Q: The target is large ribosomal subunit protein uL13 from Chloroflexus aurantiacus.

Target sequence: MKTYHQKPTEVQRDWYVIDASGKVLGRLATQISTLLRGKHKPTFTPSIDGGDFVIVVNAEKIVLTGRKPDQKIYYRHTGYPGGIKATPYKMMLAKHPDRILRLAVKRMLPKNRMGRRLLSKLRIYAGPNHPHAAQQPKPYIPRW

Starting binder: MSEEKKEIIKILKIMLYELEEESFELMSKKDKNPEKEQEYEAEIEIVNDEMDILDEIKRILRQ

The predicted pose of the binder on its target:
């Protein structure tokens, strides 16, 4: 029997898929940021942001702990004078689960262009499906 | 620091906040529209360039 004959079409960057169902926002965001930063990465090209792609599914089922659902407010400038929109976090989760998770992860990344670039490698889907099957993402089970 | 510099920094912070909102919207559109991924990535890079310029101006004013 010959060795493990795998086609050498190896993707340069790893892809992970995470099921967010029942996961606490802050703990999930911490673990996503670690994967995006590539802290476990060994030897990929140093001139590239060596981080991994992270797919999150079921983001609508993320859990907000403590008093954040009722106390945290998302502010958005509307471009008009005096035009600030205020949205409670629990309403943001119901309408835009990708925004609330992305904001949480952004706070844990560098506040520079590298951090913004890492953030764009995070792919967030409210429901259970994603379009990245061709990337053969590895399941990642968040620690609790 | 002068009052004029403080006011300019305040305006820059508002502009940076608006650019960040735009980038999050573009990232959401990218996720939802895989056939247009490269178009949205290009738009995100333009927003990142704009944010870098505003961050640099803000940094210089704070010296």
């Amino acid at each position: 029997m010959k060795t493990y004959h795998q086609k050498p079409t190896e993707v340069q960057r790893d892809w992970y898929v995470i099921d967010a169902s029942g996961k606490v926002l802050g703990r999930l965001a911490t673990q996503i940021s670690t994967l995006l930063r590539g802290k476990h990465k060994p030897t990929f090209t140093p001139s590239i942001d060596g981080g991994d792609f992270v797919i999150v599914v079921n983001a609508e089922k993320i859990v907000l702990t403590g008093r954040k659902p009722d106390q945290k407010i998302y502010y958005r400038h509307t471009g008009y004078p005096g035009g600030i929109k205020a949205t409670p976090y629990k309403m943001m989760l119901a309408k835009h689960p990708d925004r609330i998770l992305r904001l949480a992860v952004k706070r844990m990344l560098p506040k520079n262009r590298m951090g913004r670039r890492l953030l764009s490698k995070l792919r967030i889907y409210a429901g259970p499906n994603h379009p990245h099957a061709a990337q053969q993402p590895k399941p990642y089970i968040p620690r609790w | 620091m002068s009052e004029e510099k403080k006011e300019i920094i305040k305006i820059l912070k508002i502009m940076l906040y608006e650019l960040e909102e735009e980038s999050f919207e573009l990232m959401s559109k990218k996720d939802k529209n895989p056939e247009k991924e490269q178009e949205y990535e290009a738009e995100i890079e333009i927003v990142n360039d704009e944010m870098d310029i505003l961050d640099e101006i803000k940094r210089i004013l704070r010296q």

A: All structures and effects on binding here are computed, reflecting how a structure prediction model judges the interface, and none is measured.

Q: The first step is E21D, in the binder's first helix. Glu21 hydrogen-bonds to target Tyr74, rests against Arg76 and forms a salt bridge with Arg99. What does shortening it do?

A: Predicted binding is about the same, so the starting design remains the reference, the best design so far. Asp21 pairs with both target arginines but loses the Tyr74 bond, changes that may offset each other.

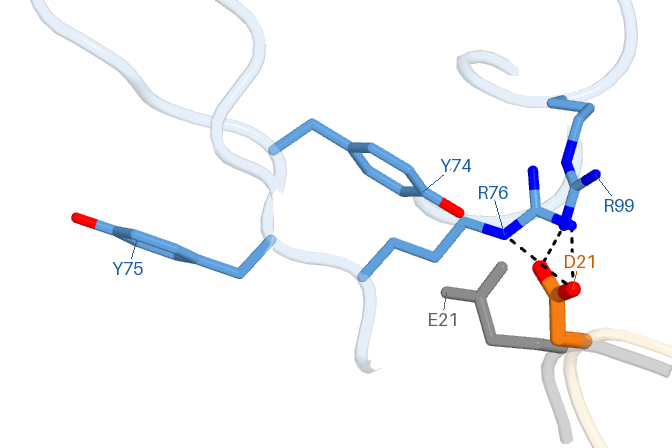
E21D beside target Tyr74, Arg76 and Arg99, with the old side chain gray, the new one orange and target residues blue. Dashes in these pictures mark polar contacts in a single prediction; the text goes by what most predictions agree on, which may be fewer bonds.

Q: In the second helix, Asp49 forms a salt bridge with target Arg113. What about D49F?

A: The replacement is predicted to weaken binding and is dropped. Phe49 finds no stable partner, and binder Glu45 also loses its bridge to Arg113. That arginine probably prefers polar neighbors.

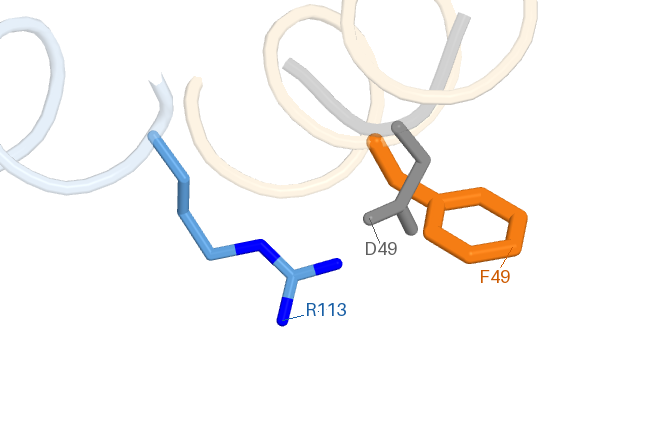
D49F with target Arg113.

Q: Further along that helix, Asp55 pairs with target Arg116. How does D55S fare?

A: The model sees little difference, and the reference stands. Ser55 makes no lasting contact, which suggests that this salt bridge is dispensable.

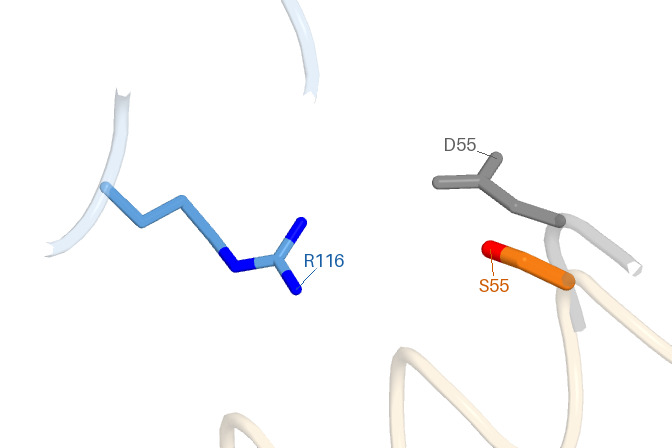
D55S with target Arg116.

Q: Binder Asn48, also in the second helix, lies against target Arg116 and hydrogen-bonds to it. What does N48S do?

A: This design is more likely to bind, by the model, and becomes the reference. Ser48 bonds to Arg116 through both backbone and side chain. Binder Lys30 gains a bond to target Ser120, while binder Asp55 loses its salt bridge. The smaller residue may let the helix settle more comfortably.

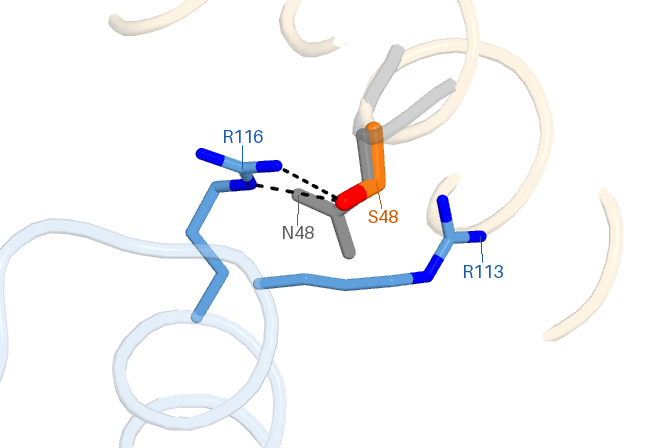
N48S near target Arg113 and Arg116.

Q: Next come Y17W, E45W and S48E together. In the first helix, Tyr17 lies along target Tyr75, Arg76 and His77, bonding to the backbone there. In the second, Glu45 pairs with target Arg113 and Ser48 bonds to Arg116. What happens?

A: By the model, the variant is far less likely to bind, and it is discarded. It cannot be placed reliably on the target, so there are no contacts to interpret or to assign blame.

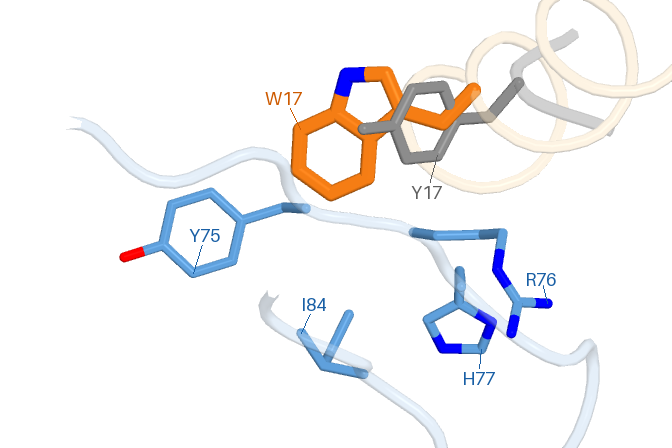
Y17W with target Tyr75, Arg76, His77 and Ile84.

Q: What about E25L, E37L and D49Q? Glu25, in the first helix, pairs with target Arg99, while Glu37 and Asp49, in the second, pair with target Arg123 and Arg113.

A: Together they are predicted to weaken binding greatly, and none is kept. The leucines only graze their arginines, and Gln49 simply rests against Arg113. Removing several acids from such a positive surface is the likely cost.

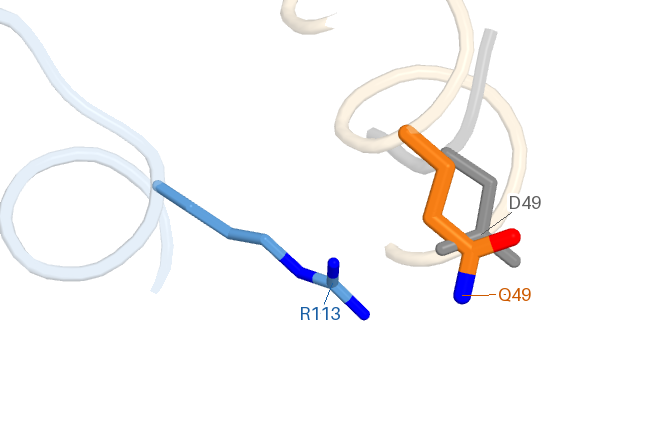
D49Q with target Arg113.

Q: E21D returns, now with P34I. Binder Glu21 meets target Tyr74, Arg76 and Arg99, and Pro34, in the loop between the helices, touches target Pro131. What is the outcome?

A: The pair is predicted to strengthen binding, and both enter the reference. Asp21 and Ile34 keep the same partners, so the contacts do not explain the gain. E21D was neutral earlier, hinting at a role for Ile34, but that was on a different background.

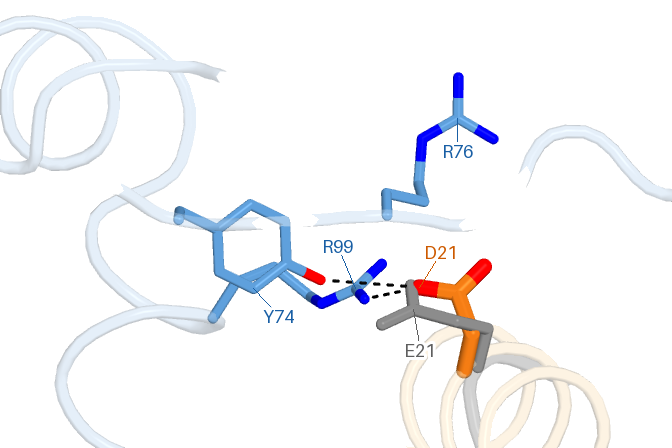
E21D among target Tyr74, Arg76 and Arg99.

Q: Suppose D21R is combined with E41L. Asp21 pairs with target Arg99, and Glu41, in the second helix, hydrogen-bonds to target Ser120.

A: Binding becomes far less likely, by the model, so the reference holds. Arg21 puts a positive charge beside target Arg76, Leu41 has no steady partner, and the binder shifts, with its Glu25 losing Arg99. Charge repulsion is plausible, though neither replacement is isolated.

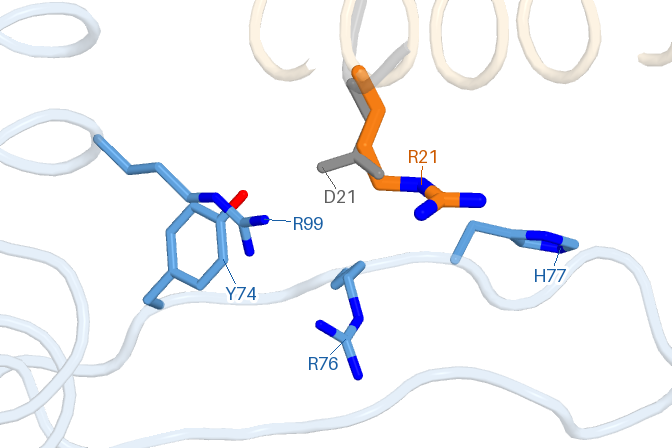
D21R among target Tyr74, Arg76, His77 and Arg99.

Q: Ile14, in the first helix, leans on target His77. What comes of I14Y?

A: The prediction hardly moves, and Ile14 stays. Tyr14 reaches further, to target Gly79 and Tyr80, and bonds to their backbone, while binder Asp21 loses its bond to target Tyr74. Added contacts need not improve a design.

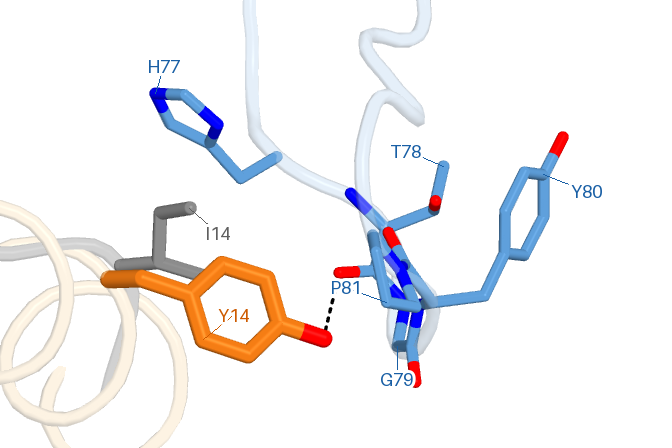
I14Y along the target stretch from His77 to Pro81.

Q: Met27, in the same helix, nestles against target Arg102, Leu119 and Ser120. And M27S?

A: It is predicted to weaken binding sharply and is rejected. Ser27 reaches only Arg102, and binder Lys30 and Glu41 both lose hydrogen bonds to Ser120. Methionine's long nonpolar chain probably fills this space and steadies the surrounding contacts.

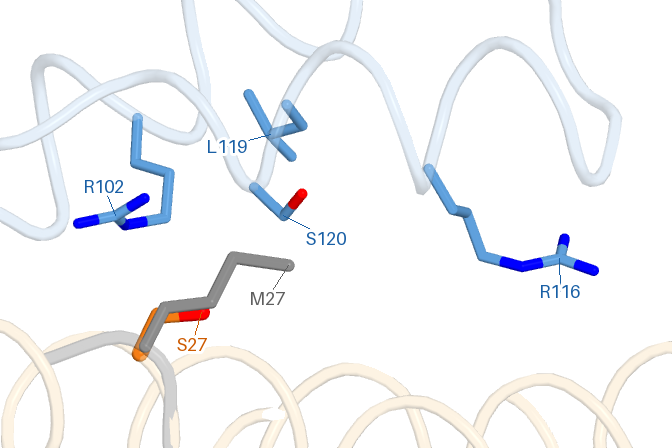
M27S with target Arg102, Arg116, Leu119 and Ser120.

Q: Back at binder Ile14, against target His77, what does I14L do?

A: Modelled binding stays level, leaving the reference unchanged. Leu14 also rests on His77, which seems indifferent to where the side chain branches.

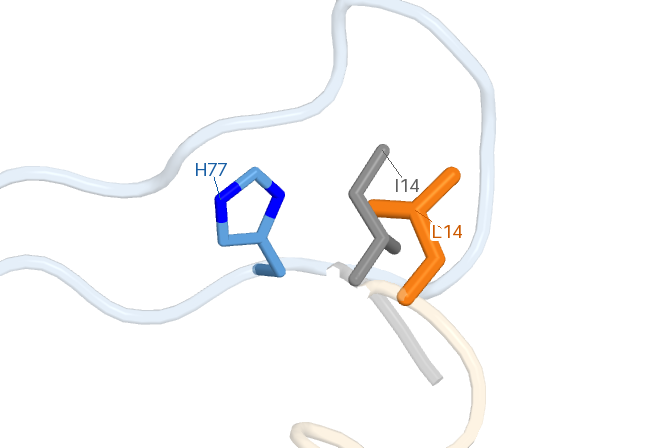
I14L with target His77.

Q: How about Y17F with E41R? Binder Tyr17 bonds to the backbone of target Tyr75 and Arg76, and binder Glu41 to target Ser120.

A: The model makes this design less likely to bind, and it is set aside. Phe17 keeps the ring contacts but loses the hydrogen bonds. Arg41 sits near the equally positive target Arg123, which loses its salt bridge to binder Asp31. Either the missing hydroxyl or the repulsion could be responsible.

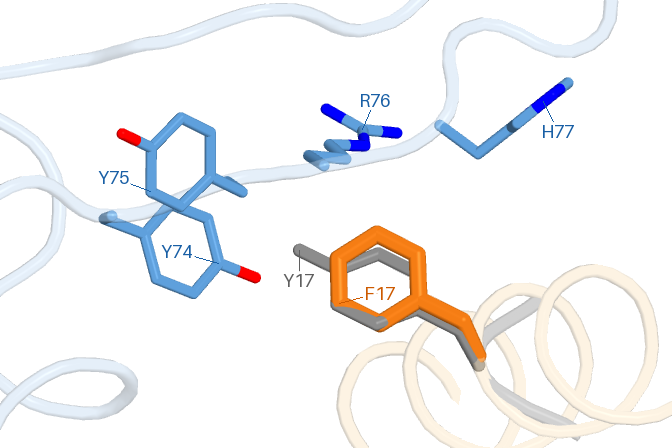
Y17F along target Tyr74, Tyr75, Arg76 and His77.

Q: The next step makes E37D, S48V and D49N in the second helix, where the old residues engage target Arg123, Arg116 and Arg113, respectively. What follows?

A: Predicted binding is essentially unchanged, and the replacements are not carried forward. Asp37 keeps its salt bridge, Val48 lies against Arg113 and Arg116, and Asn49 hydrogen-bonds to Arg113. Nearby salt bridges rearrange. In this combination, a small neutral polar residue seems sufficient at position 49.

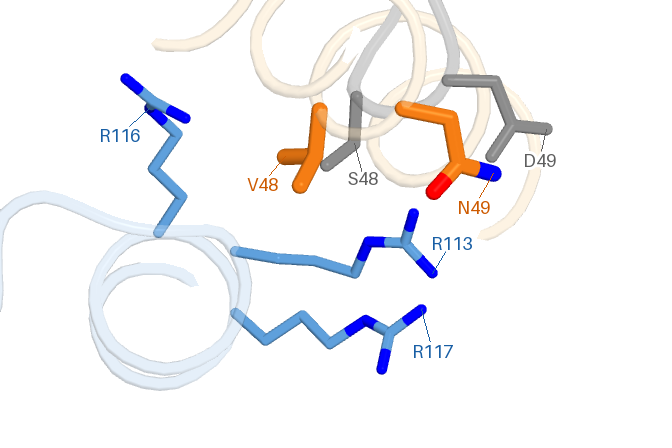
S48V and D49N near target Arg113, Arg116 and Arg117.

Q: What of I14N, F24W and E41S? Phe24, in the first helix, sits among target Arg102, Leu103, Lys106 and Leu119. Binder Ile14 and Glu41 touch target His77 and Ser120.

A: The set is predicted to weaken binding and is dropped. Trp24 keeps its neighbors and adds target Arg99, but Asn14 scarcely reaches His77 and Ser41 loses contact. The bulkier ring or the lost contacts might each contribute.

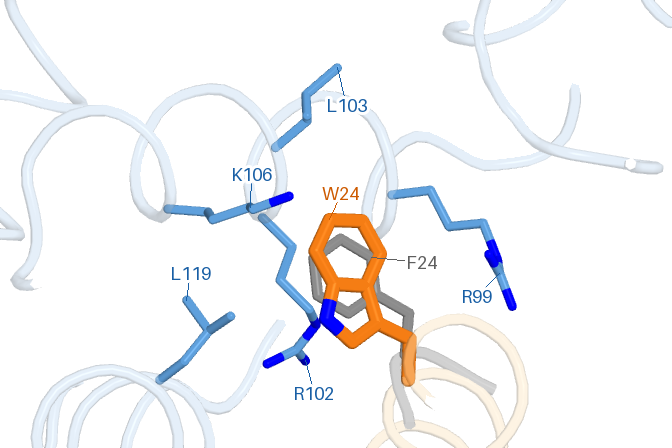
F24W among target Arg99, Arg102, Leu103, Lys106 and Leu119.

Q: Now take I14E with E18G. Both first-helix residues touch target His77, and Glu18 also bonds to the backbone of target Gly79.

A: The design is about as likely to bind as before, by the model, so the reference stays. Glu14 lies against target His77 and Pro81, while Gly18 only brushes His77. This edge of the interface appears tolerant.

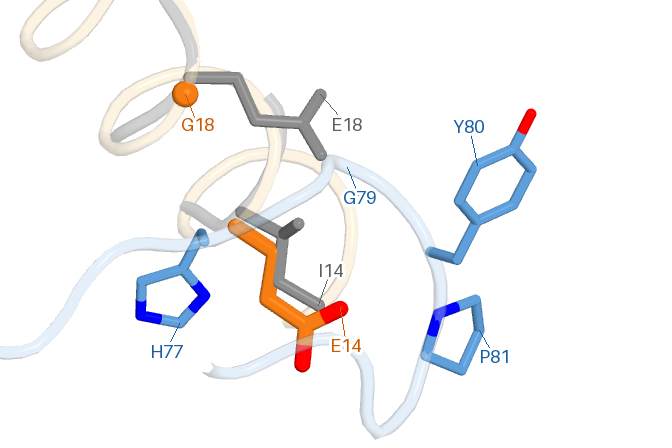
I14E and E18G near target His77, Gly79, Tyr80 and Pro81.

Q: Binder Ser48 hydrogen-bonds to target Arg116. What does S48E do alone?

A: Predicted binding weakens greatly, and Ser48 is retained. Glu48 and binder Asp55 both form salt bridges with Arg116, so the contacts do not explain the loss. Since serine improves on asparagine and valine is tolerated in combination, glutamate may be too long here.

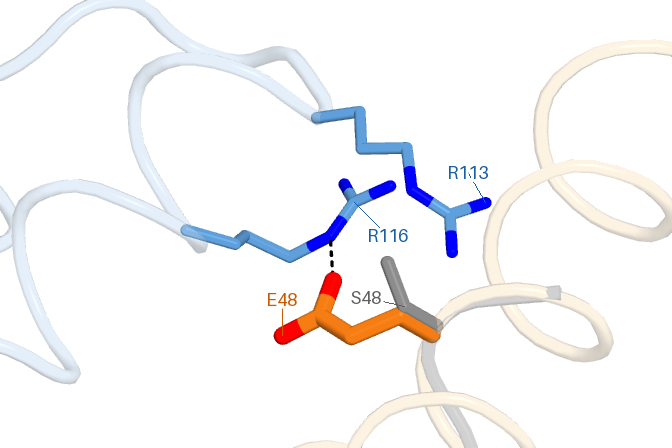
S48E with target Arg113 and Arg116.

Q: And M27K, where the binder's methionine meets target Arg102, Leu119 and Ser120?

A: That variant is much less likely to bind, by the model, and is not kept. No dependable bound arrangement emerges. Lysine has a similar length, but presumably brings an unwelcome positive charge to a nonpolar contact beside Arg102.

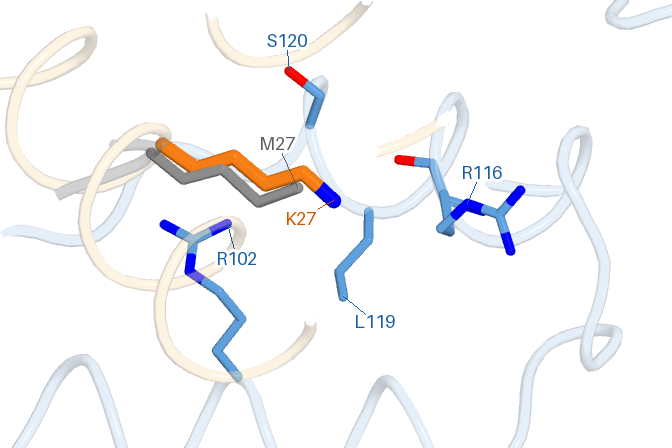
M27K, laid onto the earlier design's pose, with target Arg102, Arg116, Leu119 and Ser120.

Q: What about I14Y, E50K and M51Q? Binder Ile14 touches target His77. In the second helix, Glu50 has no stable target partner and Met51 rests on target Arg116.

A: The combination is predicted to strengthen binding and becomes the reference. Tyr14 lies against target Gly79 and Tyr80, Lys50 remains unengaged, and Gln51 keeps the contact with Arg116 while adding a hydrogen bond. I14Y alone was neutral, so the gain seems to need at least one of the other replacements.

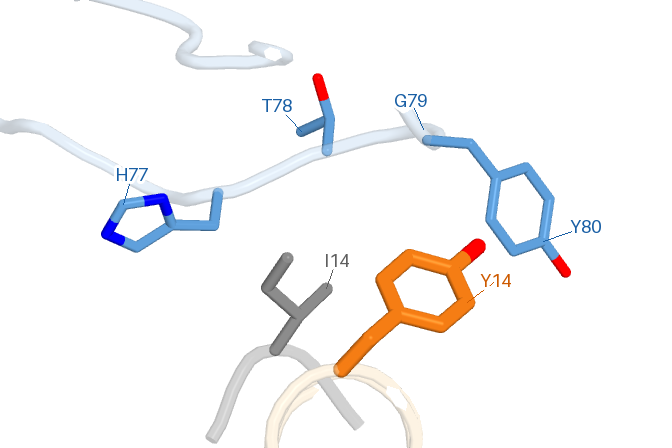
I14Y beside target His77, Thr78, Gly79 and Tyr80.

Q: Which design is best overall?

A: That latest reference, which carries I14Y, E21D, P34I, N48S, E50K and M51Q. By the model, it is far more likely to bind than the start, and its interface is predicted with confidence.

Final binder: MSEEKKEIIKILKYMLYELEDESFELMSKKDKNIEKEQEYEAEIEIVSDKQDILDEIKRILRQ

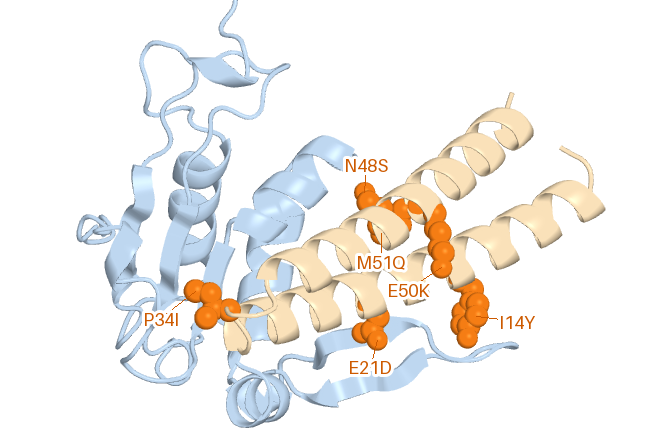
The final complex, with the target pale blue, the binder pale orange and side chains that differ from the start as orange spheres.

Q: What does this target want from a binder?

A: The predictions favor a nonpolar center surrounded by acidic and polar groups. Binder Phe24 and Met27 cover the patch around target Arg102 and Leu119, with the clearest evidence for a long, uncharged side chain at 27. Binder Tyr17 lays a ring against target Arg76 and His77, though its replacements were tried only in combinations.

Around them, binder acids meet the target's positive residues: Glu20 with Lys106, Asp21 with Arg76 and Arg99, Asp31 and Glu37 with Arg123, and Glu45, Asp49 and Asp52 with Arg113. The favored design also offers target Arg116 a small serine at 48 and a glutamine at 51, and target Ser120 a hydrogen bond with Glu41. Binder positions 14 and 55 look permissive.

The predictions argue against shrinking or adding a positive charge to position 27, putting a nonpolar ring at 49, or placing glutamate at 48 despite its salt bridge. They also disfavor the combinations that put arginine at 21 or 41, or remove the acids at 25, 37 and 49 together.